Reading a Minibinder Against a Bacterial Isomerase, One Mutation at a Time

Let's begin with the chemistry of the surface. Our target is 2-hydroxychromene-2-carboxylate isomerase from Euryhalocaulis, and the site we look at is a mixed one. Greasy helix side chains sit beside a run of loops rich in proline, and positively charged lysines and arginines stand around them. A binder here has to cover nonpolar surface, follow loops that offer little regular shape, and answer positive charge, all at once. Everything I describe is computed: nobody has made or tested any of these proteins, so the structures and the effects on binding are predictions.

Target sequence: MADPVHFYFDFSSSYSYFAYDRIGAVAGKHMRDLVHRPIALGAIFKERGHAPDMPGTDKGSYIFHDVERQAALLGKPYAWPKPFPYNSIPAARGFYWLDANAPDLAQPYVAAVFETVFGKGQAVDDPGTLADVAKSVGADAAAFKDGIAEPAIKSRLIEETEAAKAKGVFGAPSFTVGDELFWGADRLDSLDAWLAQN

Starting minibinder, 87 residues: GESAFSSIERKLDEIEEIVKSGDKNFIKKLKKIFKAEYDLSDDDDIDADALYYLLSFQLAYVGGKYGLSDEELKELKEAIKKLSDSR

Here is the predicted structure of the unmutated complex.
Amino acid sequence: MADPVHFYFDFSSSYSYFAYDRIGAVAGKHMRDLVHRPIALGAIFKERGHAPDMPGTDKGSYIFHDVERQAALLGKPYAWPKPFPYNSIPAARGFYWLDANAPDLAQPYVAAVFETVFGKGQAVDDPGTLADVAKSVGADAAAFKDGIAEPAIKSRLIEETEAAKAKGVFGAPSFTVGDELFWGADRLDSLDAWLAQN
Amino acid sequence: GESAFSSIERKLDEIEEIVKSGDKNFIKKLKKIFKAEYDLSDDDDIDADALYYLLSFQLAYVGGKYGLSDEELKELKEAIKKLSDSR
């Protein structure tokens, strides 16, 4: 039985936005199941002592320009959310609530959140705004809003983030298959080639 | 009342205005804002980590824009981390 591809991402990650709608074709081409694993990059960065890449350093300025360049090259709409950065934790909890309670909606929800945030420039850290996004893909908005506050859902995000760290995930997006780890949207071609041989 | 977006934007704007003003006490003022935000956050460790992420982003932004020294940035980042760890 072929190992699934795990897609680790943070809803605040611009490069995860460039990966979310491309990873499915890569996994499907090689008959691999795709598992979505939203994580909390803040926890990873804090533990590793990493700083976010922001304008004002050479690397940060490069990254912010490259994001816009990649959007143009991919033909994807792109707008920086306001505020940027925004708190993506409610969005991640929303995924796990849907995964537990309405799993057929979980993947459409990922697309809707990324398109709202980076396609339209709308941050979704407000639970009401996020519930409207969930409603747009068929979720019960009131139940969703209550659900993202549930202790079990909060614990699930913590557990998934810790499990990702244990597999060596240090950034987003990341893809794992078996013991292999690929980091970055620019490694989708490498993942594709690896899956063709394994 | 007000939307969560305008509340969050106001806090990030306040951090920027304090740094922009050139107030010689800006480090102390920012530490007070950080502590107040952590005192208002819930008990969830992951929410404290999300706040760490947001504040670290804002610090990196204002530090680059207004020319904060490496020492100033390090002190403020350590303060955020200590608050996040202590919750």

Most of the binder's modelled contacts come from its helix 3, with help from helices 1 and 4 and one loop. Each mutant is built on the best design so far, which I call the parent.

1. The first mutation is L59V, in helix 3 of the binder. The parent's Leu59 has no steady contact with the target. Assessed with L59V, the binder is predicted to perform about like the parent, so the parent stays. Val59 makes no steady contact either. The binder's Tyr52 does pick up the target's Phe45 and a hydrogen bond to the backbone of His50, but the ranking hardly moves. Trading one nonpolar side chain for another away from the interface probably changes little.

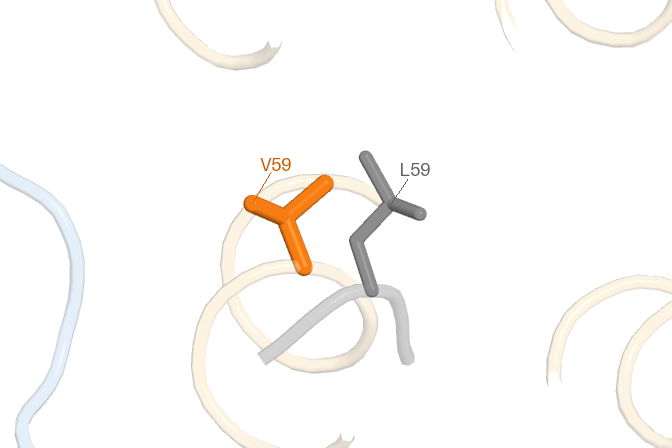
L59V, with the old side chain in gray and the new one in orange; target residues are blue in these close-ups, but none is close enough to be drawn here. Dashes in these pictures mark polar contacts in a single prediction; the discussion ignores those that don't recur across predictions.

2. Next is F57K, also in helix 3. The parent's Phe57 lies against the target's Pro52, Met54 and Pro85. From what the model says, F57K likely enhances binding, by a clear margin, and the mutant becomes the new parent. Lys57 keeps those three contacts, adds Phe84, and makes a hydrogen bond to Phe84's backbone. A likely reason is that lysine has a long nonpolar stem for the prolines and a polar end for the hydrogen bond.

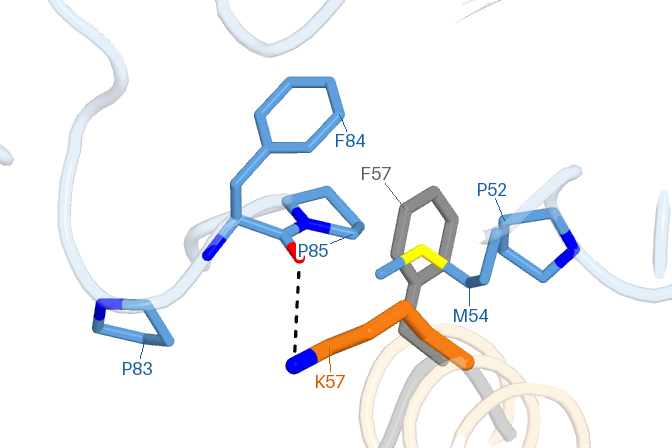
F57K beside the target's Pro52, Met54, Pro83, Phe84 and Pro85.

3. Now three mutations arrive together: D47V, Y52W and Y61F, all in helix 3. In the parent, Asp47 forms a salt bridge with the target's Arg93, Tyr52 rests on Lys46, and Tyr61 touches Met54 and Pro55. Adding all three to the binder should make binding much weaker, and the parent is kept. The model gives no trustworthy placement for the new side chains. D47V removes a negative charge that faces an arginine, which may well hurt, but this mutant can't tell us how the blame divides.

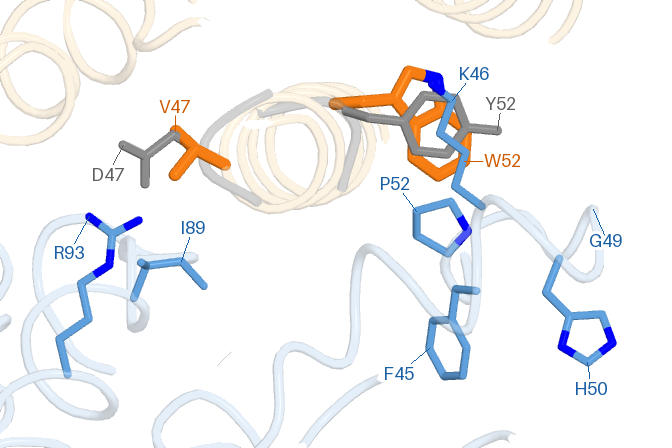
D47V and Y52W near the target's Phe45, Lys46, Gly49, His50, Pro52, Ile89 and Arg93.

4. The fourth mutant carries I46T, near the start of helix 3. The parent's Ile46 sits among the target's Ala40, Ile89 and Ile158. For the I46T variant, binding to the target probably deteriorates, plainly though not drastically, and the parent stays. Thr46 holds on to Ile89 but loses Ala40 and Ile158. Threonine is smaller and more polar than isoleucine, so it likely covers this nonpolar pocket less well.

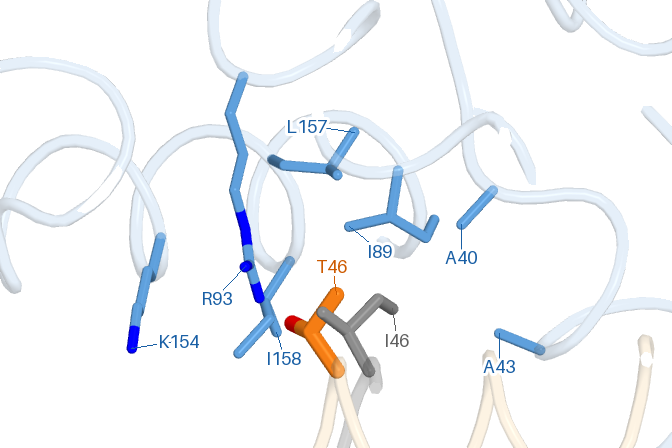
I46T near the target's Ala40, Ala43, Ile89, Arg93, Lys154, Leu157 and Ile158.

5. Here the mutation is Y53M, in the middle of helix 3. The parent's Tyr53 is one of its busiest residues, touching the target's Leu41, Gly42, Phe45, Pro52 and Pro85. Assessed with Y53M, the binder is predicted to underperform the parent, which we keep. The model doesn't settle on a reliable position for Met53, so we can't list which contacts survive. The loss of a broad aromatic ring is a reasonable suspect.

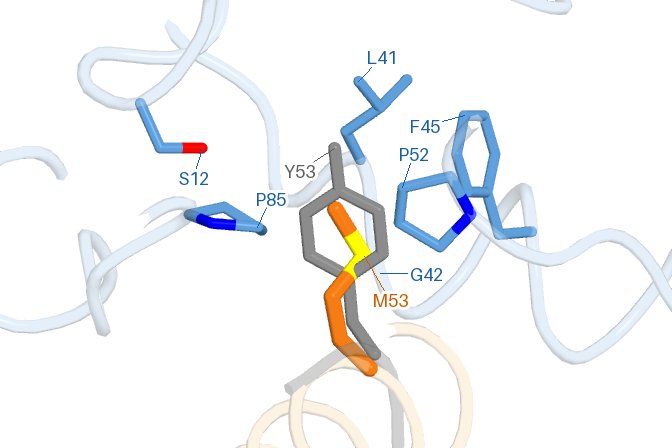
Y53M near the target's Ser12, Leu41, Gly42, Phe45, Pro52 and Pro85.

6. Another triple: S56A and K57A in helix 3, with K81L in helix 4. The parent's Ser56 touches the target's Ala51. Lys57 has the loop contacts and hydrogen bond we met in the second mutant, and Lys81 only grazes the target's Lys46. From what the model says, the trio likely enhances binding, and by a large step, so all three mutations go into the new parent. Ala56 keeps Ala51. Ala57 keeps Pro52, Met54 and Pro85 but gives up Phe84 and the hydrogen bond. Leu81 now lies against Lys46, and the binder's Tyr52 gains Phe45 and a hydrogen bond to His50's backbone. K81L removes a positive charge facing another positive charge, which may help, but the three were never separated.

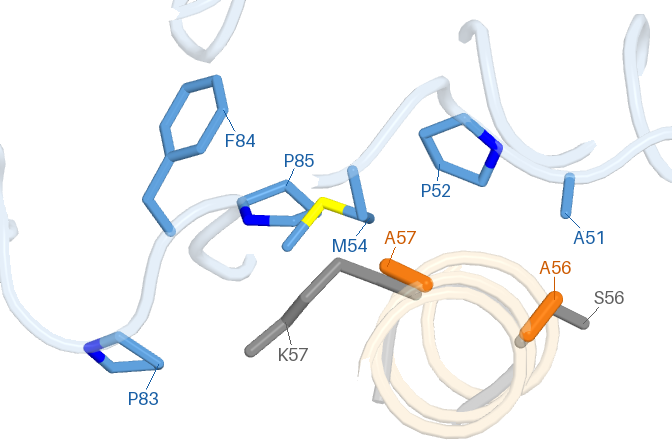
S56A and K57A near the target's Ala51, Pro52, Met54, Pro83, Phe84 and Pro85.

7. Y53M returns, this time on the new parent, where Tyr53 has the same five target neighbors as before. Adding Y53M to the binder should make binding weaker, again by a plain margin, and the parent stands. This time the model does place Met53: it still meets Leu41, Gly42, Phe45 and Pro52, but not Pro85. The binder's Leu81 also loses its contact with Lys46. As before, methionine probably can't replace the tyrosine's aromatic surface.

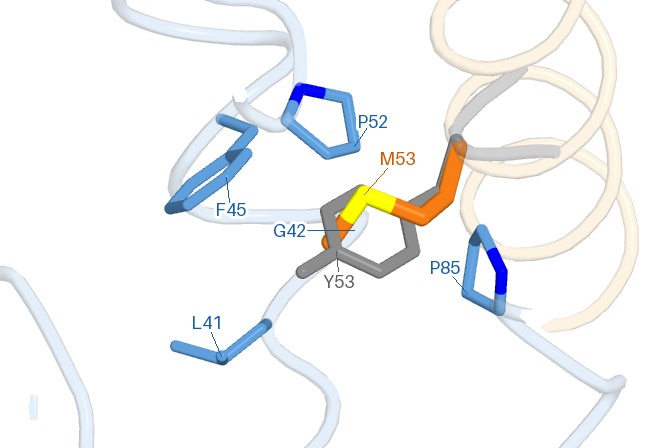
Y53M on the newer parent, near the target's Leu41, Gly42, Phe45, Pro52 and Pro85.

8. D47E is a gentle-looking change, one acid for another. The parent's Asp47 pairs with the target's Arg93. For the D47E variant, binding to the target probably deteriorates, and badly, so the parent remains. Yet Glu47 keeps the salt bridge and adds a contact with Ile89, while the binder's Asp49 now also packs against Lys46. The contact list doesn't explain this result. Glutamate's extra length may fit poorly, but that is only a guess.

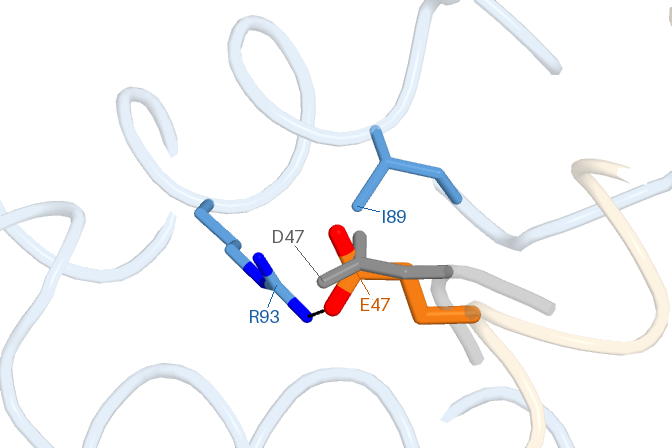
D47E beside the target's Ile89 and Arg93.

9. D47E comes back with two companions, L54P in helix 3 and L81A in helix 4. In the parent, Asp47 pairs with Arg93, Leu54 touches the target's Tyr86, and Leu81 covers Lys46. Assessed with all three, the binder is predicted to fall far behind the parent, which is retained. Glu47 again reaches both Arg93 and Ile89, and Asp49 again gains Lys46. Pro54 only brushes Pro85, Ala81 hardly meets Lys46, and the binder's Leu12 lets go of Pro83. Proline tends to disrupt a helix, so L54P may add harm, but D47E alone already predicts a large loss.

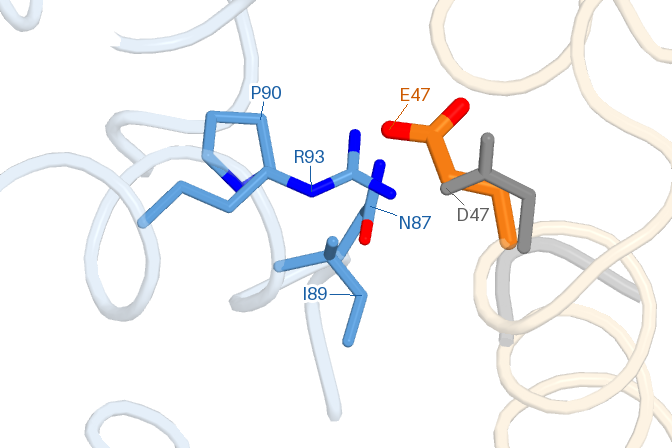
D47E, from the triple mutant, near the target's Asn87, Ile89, Pro90 and Arg93.

10. The same kind of swap now moves to the loop before helix 3: D44E. The parent's Asp44 also forms a salt bridge with the target's Arg93. From what the model says, D44E likely diminishes binding, by a large amount, and the parent carries on. There is no dependable pose for Glu44, so we can't say whether the salt bridge survives. The charge is unchanged, which leaves the longer side chain as the likelier problem.

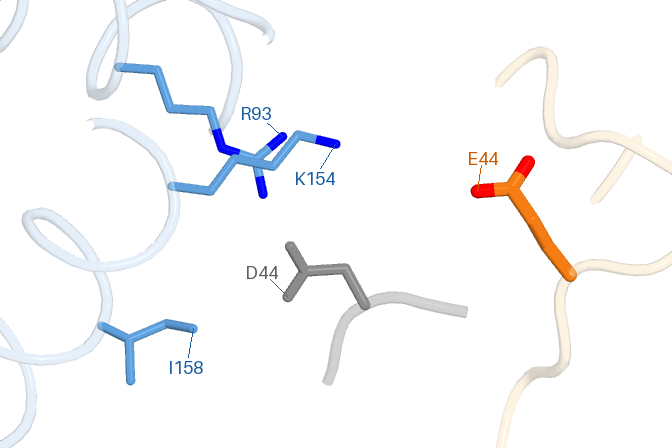
D44E, laid onto the earlier design's pose, near the target's Arg93, Lys154 and Ile158.

11. D47E appears once more, now with L54I in helix 3 and S84A in helix 4. Asp47 and Leu54 have the partners we know, Arg93 and Tyr86, while the parent's Ser84 has only a marginal contact with Lys46. Adding this set to the binder should make binding much weaker, and the parent is unchanged. None of the three new side chains gets a reliable placement. Since D47E by itself already predicts a large drop, the mutant says little about L54I or S84A.

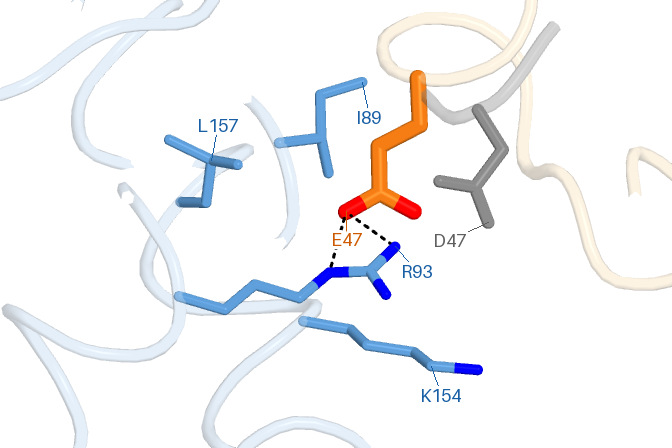
D47E, from this second triple, near the target's Ile89, Arg93, Lys154 and Leu157.

12. Back to position 57, with A57E. The parent's Ala57 touches the target's Pro52, Met54 and Pro85. For the A57E variant, binding to the target probably deteriorates severely, and we keep the parent. The model offers no firm position for Glu57. A negative charge is likely a poor match for this largely nonpolar patch. Charge of any kind isn't ruled out, though, since lysine was predicted to beat phenylalanine here in the earlier background.

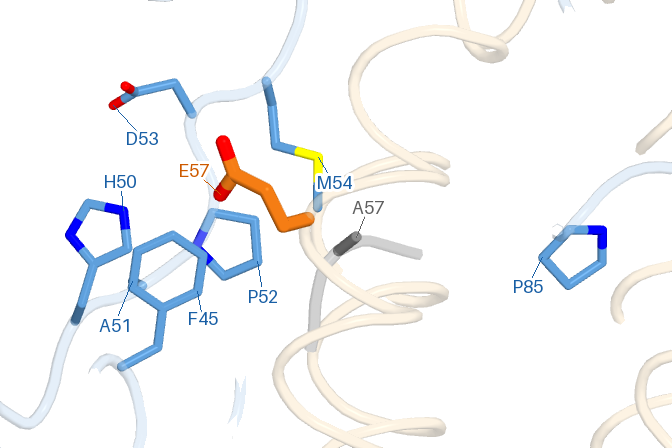
A57E near the target's Phe45, His50, Ala51, Pro52, Asp53, Met54 and Pro85.

13. One position back, the mutation is A56I. The parent's Ala56 sits against the target's Ala51. Assessed with A56I, the binder is predicted to underperform the parent by a wide margin, so the parent holds. Ile56 still touches Ala51, but its neighbors suffer: the binder's Tyr52 loses Phe45 and the hydrogen bond to His50's backbone, and Tyr53 loses Leu41. The likely reading is that the larger side chain crowds a tight spot.

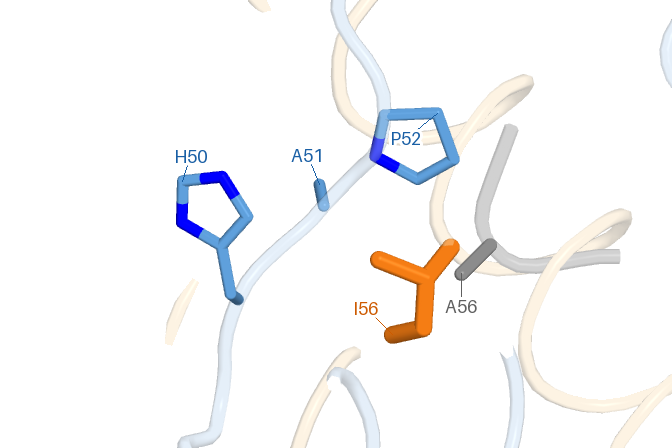
A56I near the target's His50, Ala51 and Pro52.

14. The same alanine now becomes threonine, A56T, with the same starting contact, the target's Ala51. From what the model says, A56T likely diminishes binding, again by a lot, and the parent stays in place. Thr56 keeps Ala51 as well, while the binder's Leu12, over on helix 1, loses Pro83. Threonine is also bulkier than alanine, so crowding remains a fair inference.

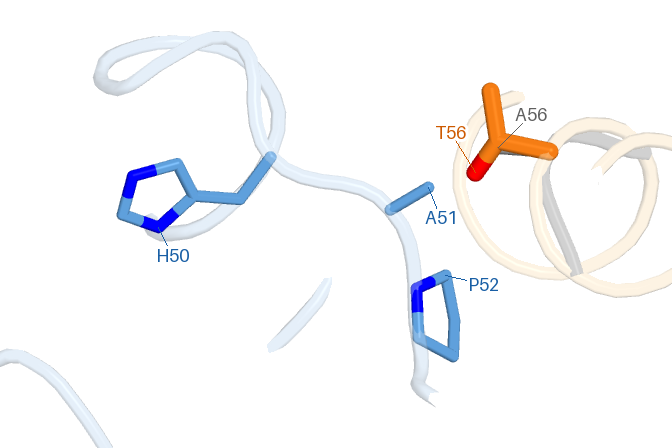
A56T near the target's His50, Ala51 and Pro52.

15. Three mutations again: S6R in helix 1, with Y53I and A57F in helix 3. The parent's Ser6 has no steady target contact, Tyr53 has its five neighbors, and Ala57 touches Pro52, Met54 and Pro85. Adding them together should make binding much weaker, and the parent is kept. No new side chain is placed with confidence. Y53I gives up an aromatic ring, which may contribute, but the mutant doesn't separate the three effects.

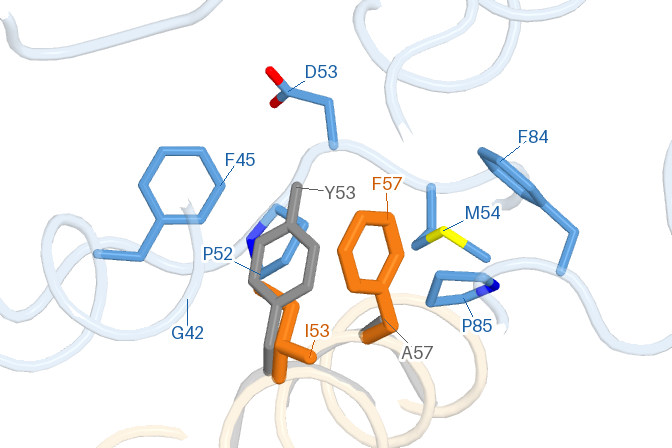
Y53I and A57F near the target's Gly42, Phe45, Pro52, Asp53, Met54, Phe84 and Pro85.

16. This mutant combines I46Q, D47L and L54I, all in helix 3. The parent's Ile46 fills the space by Ala40, Ile89 and Ile158, Asp47 pairs with Arg93, and Leu54 touches Tyr86. For the combined variant, binding to the target probably deteriorates sharply, and the parent is unaltered. Again there is no reliable pose to read. Two of the swaps invert the local chemistry, polar for nonpolar at 46 and nonpolar for charged at 47, so a mismatch is likely, though its source can't be isolated.

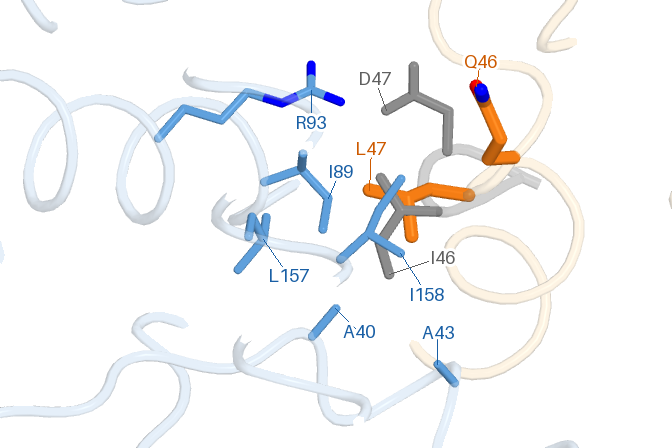
I46Q and D47L near the target's Ala40, Ala43, Ile89, Arg93, Leu157 and Ile158.

17. Now helix 1, with F5M. The parent's Phe5 lies against the target's Asn87. Assessed with F5M, the binder is predicted to do far worse than the parent, which we keep. Met5 has no trustworthy placement, so the contacts can't account for the size of the drop. The loss of the flat aromatic ring is one possible cause.

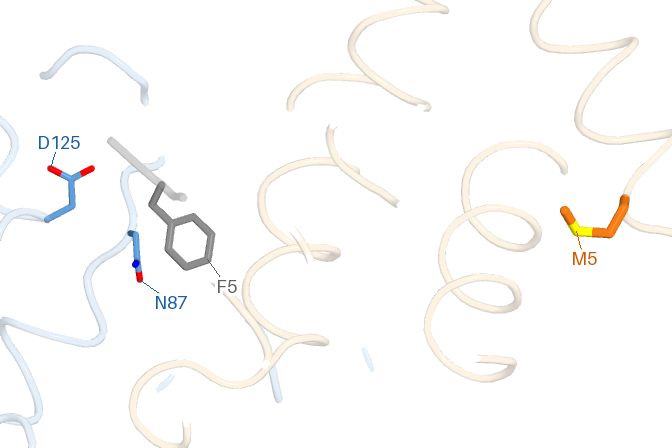
F5M, laid onto the earlier design's pose, near the target's Asn87 and Asp125.

18. The mutation here is D47P, at the residue that pairs with the target's Arg93. From what the model says, D47P likely diminishes binding, and heavily, so the parent is retained. Pro47 gets no confident pose. Proline can't carry the negative charge that answers Arg93, and that is probably a good part of the loss.

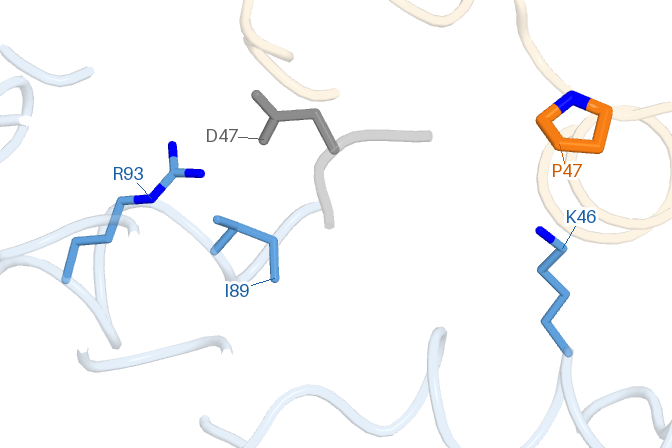
D47P, laid onto the earlier design's pose, near the target's Lys46, Ile89 and Arg93.

That was the last mutant, so the overall best is the design from the sixth, which differs from the start by S56A, F57A and K81L. It is predicted to bind far better than the start, and its modelled interface is a confident one.

Final design: GESAFSSIERKLDEIEEIVKSGDKNFIKKLKKIFKAEYDLSDDDDIDADALYYLLAAQLAYVGGKYGLSDEELKELKEAILKLSDSR

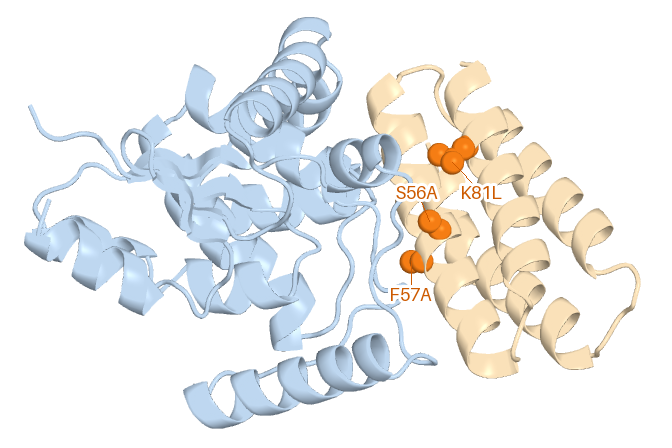
The whole final complex, with the target in pale blue, the binder in pale orange, and the side chains that differ from the start as orange spheres.

So what does this target want from a binder, as far as the predictions go? They favor aspartate at 47, facing the target's Arg93: glutamate and proline each do far worse alone, and valine and leucine fail in combinations. Asp44 faces the same arginine, and its one replacement, glutamate, also fares badly, so acidity alone doesn't seem to be enough.

Position 46 favors a nonpolar side chain that fills the space by Ala40, Ile89 and Ile158. Position 53 favors tyrosine, since methionine loses in two backgrounds. Phe5 also looks worth keeping, on the strength of a single test.

Position 56 favors something small, because isoleucine and threonine both cost a lot. At 57, alanine belongs to the best design and glutamate is best avoided, but alanine's own share of the gain is unknown. The same doubt covers Leu81 against Lys46. Leu54 was changed only in company, so its importance remains open, and position 59, away from the target, seems to accept either leucine or valine.

The broad lesson the predictions favor is to match charge with the right length as well as the right sign, keep the aromatic and nonpolar anchors, and avoid bulk where helix 3 runs close to the loop at Ala51.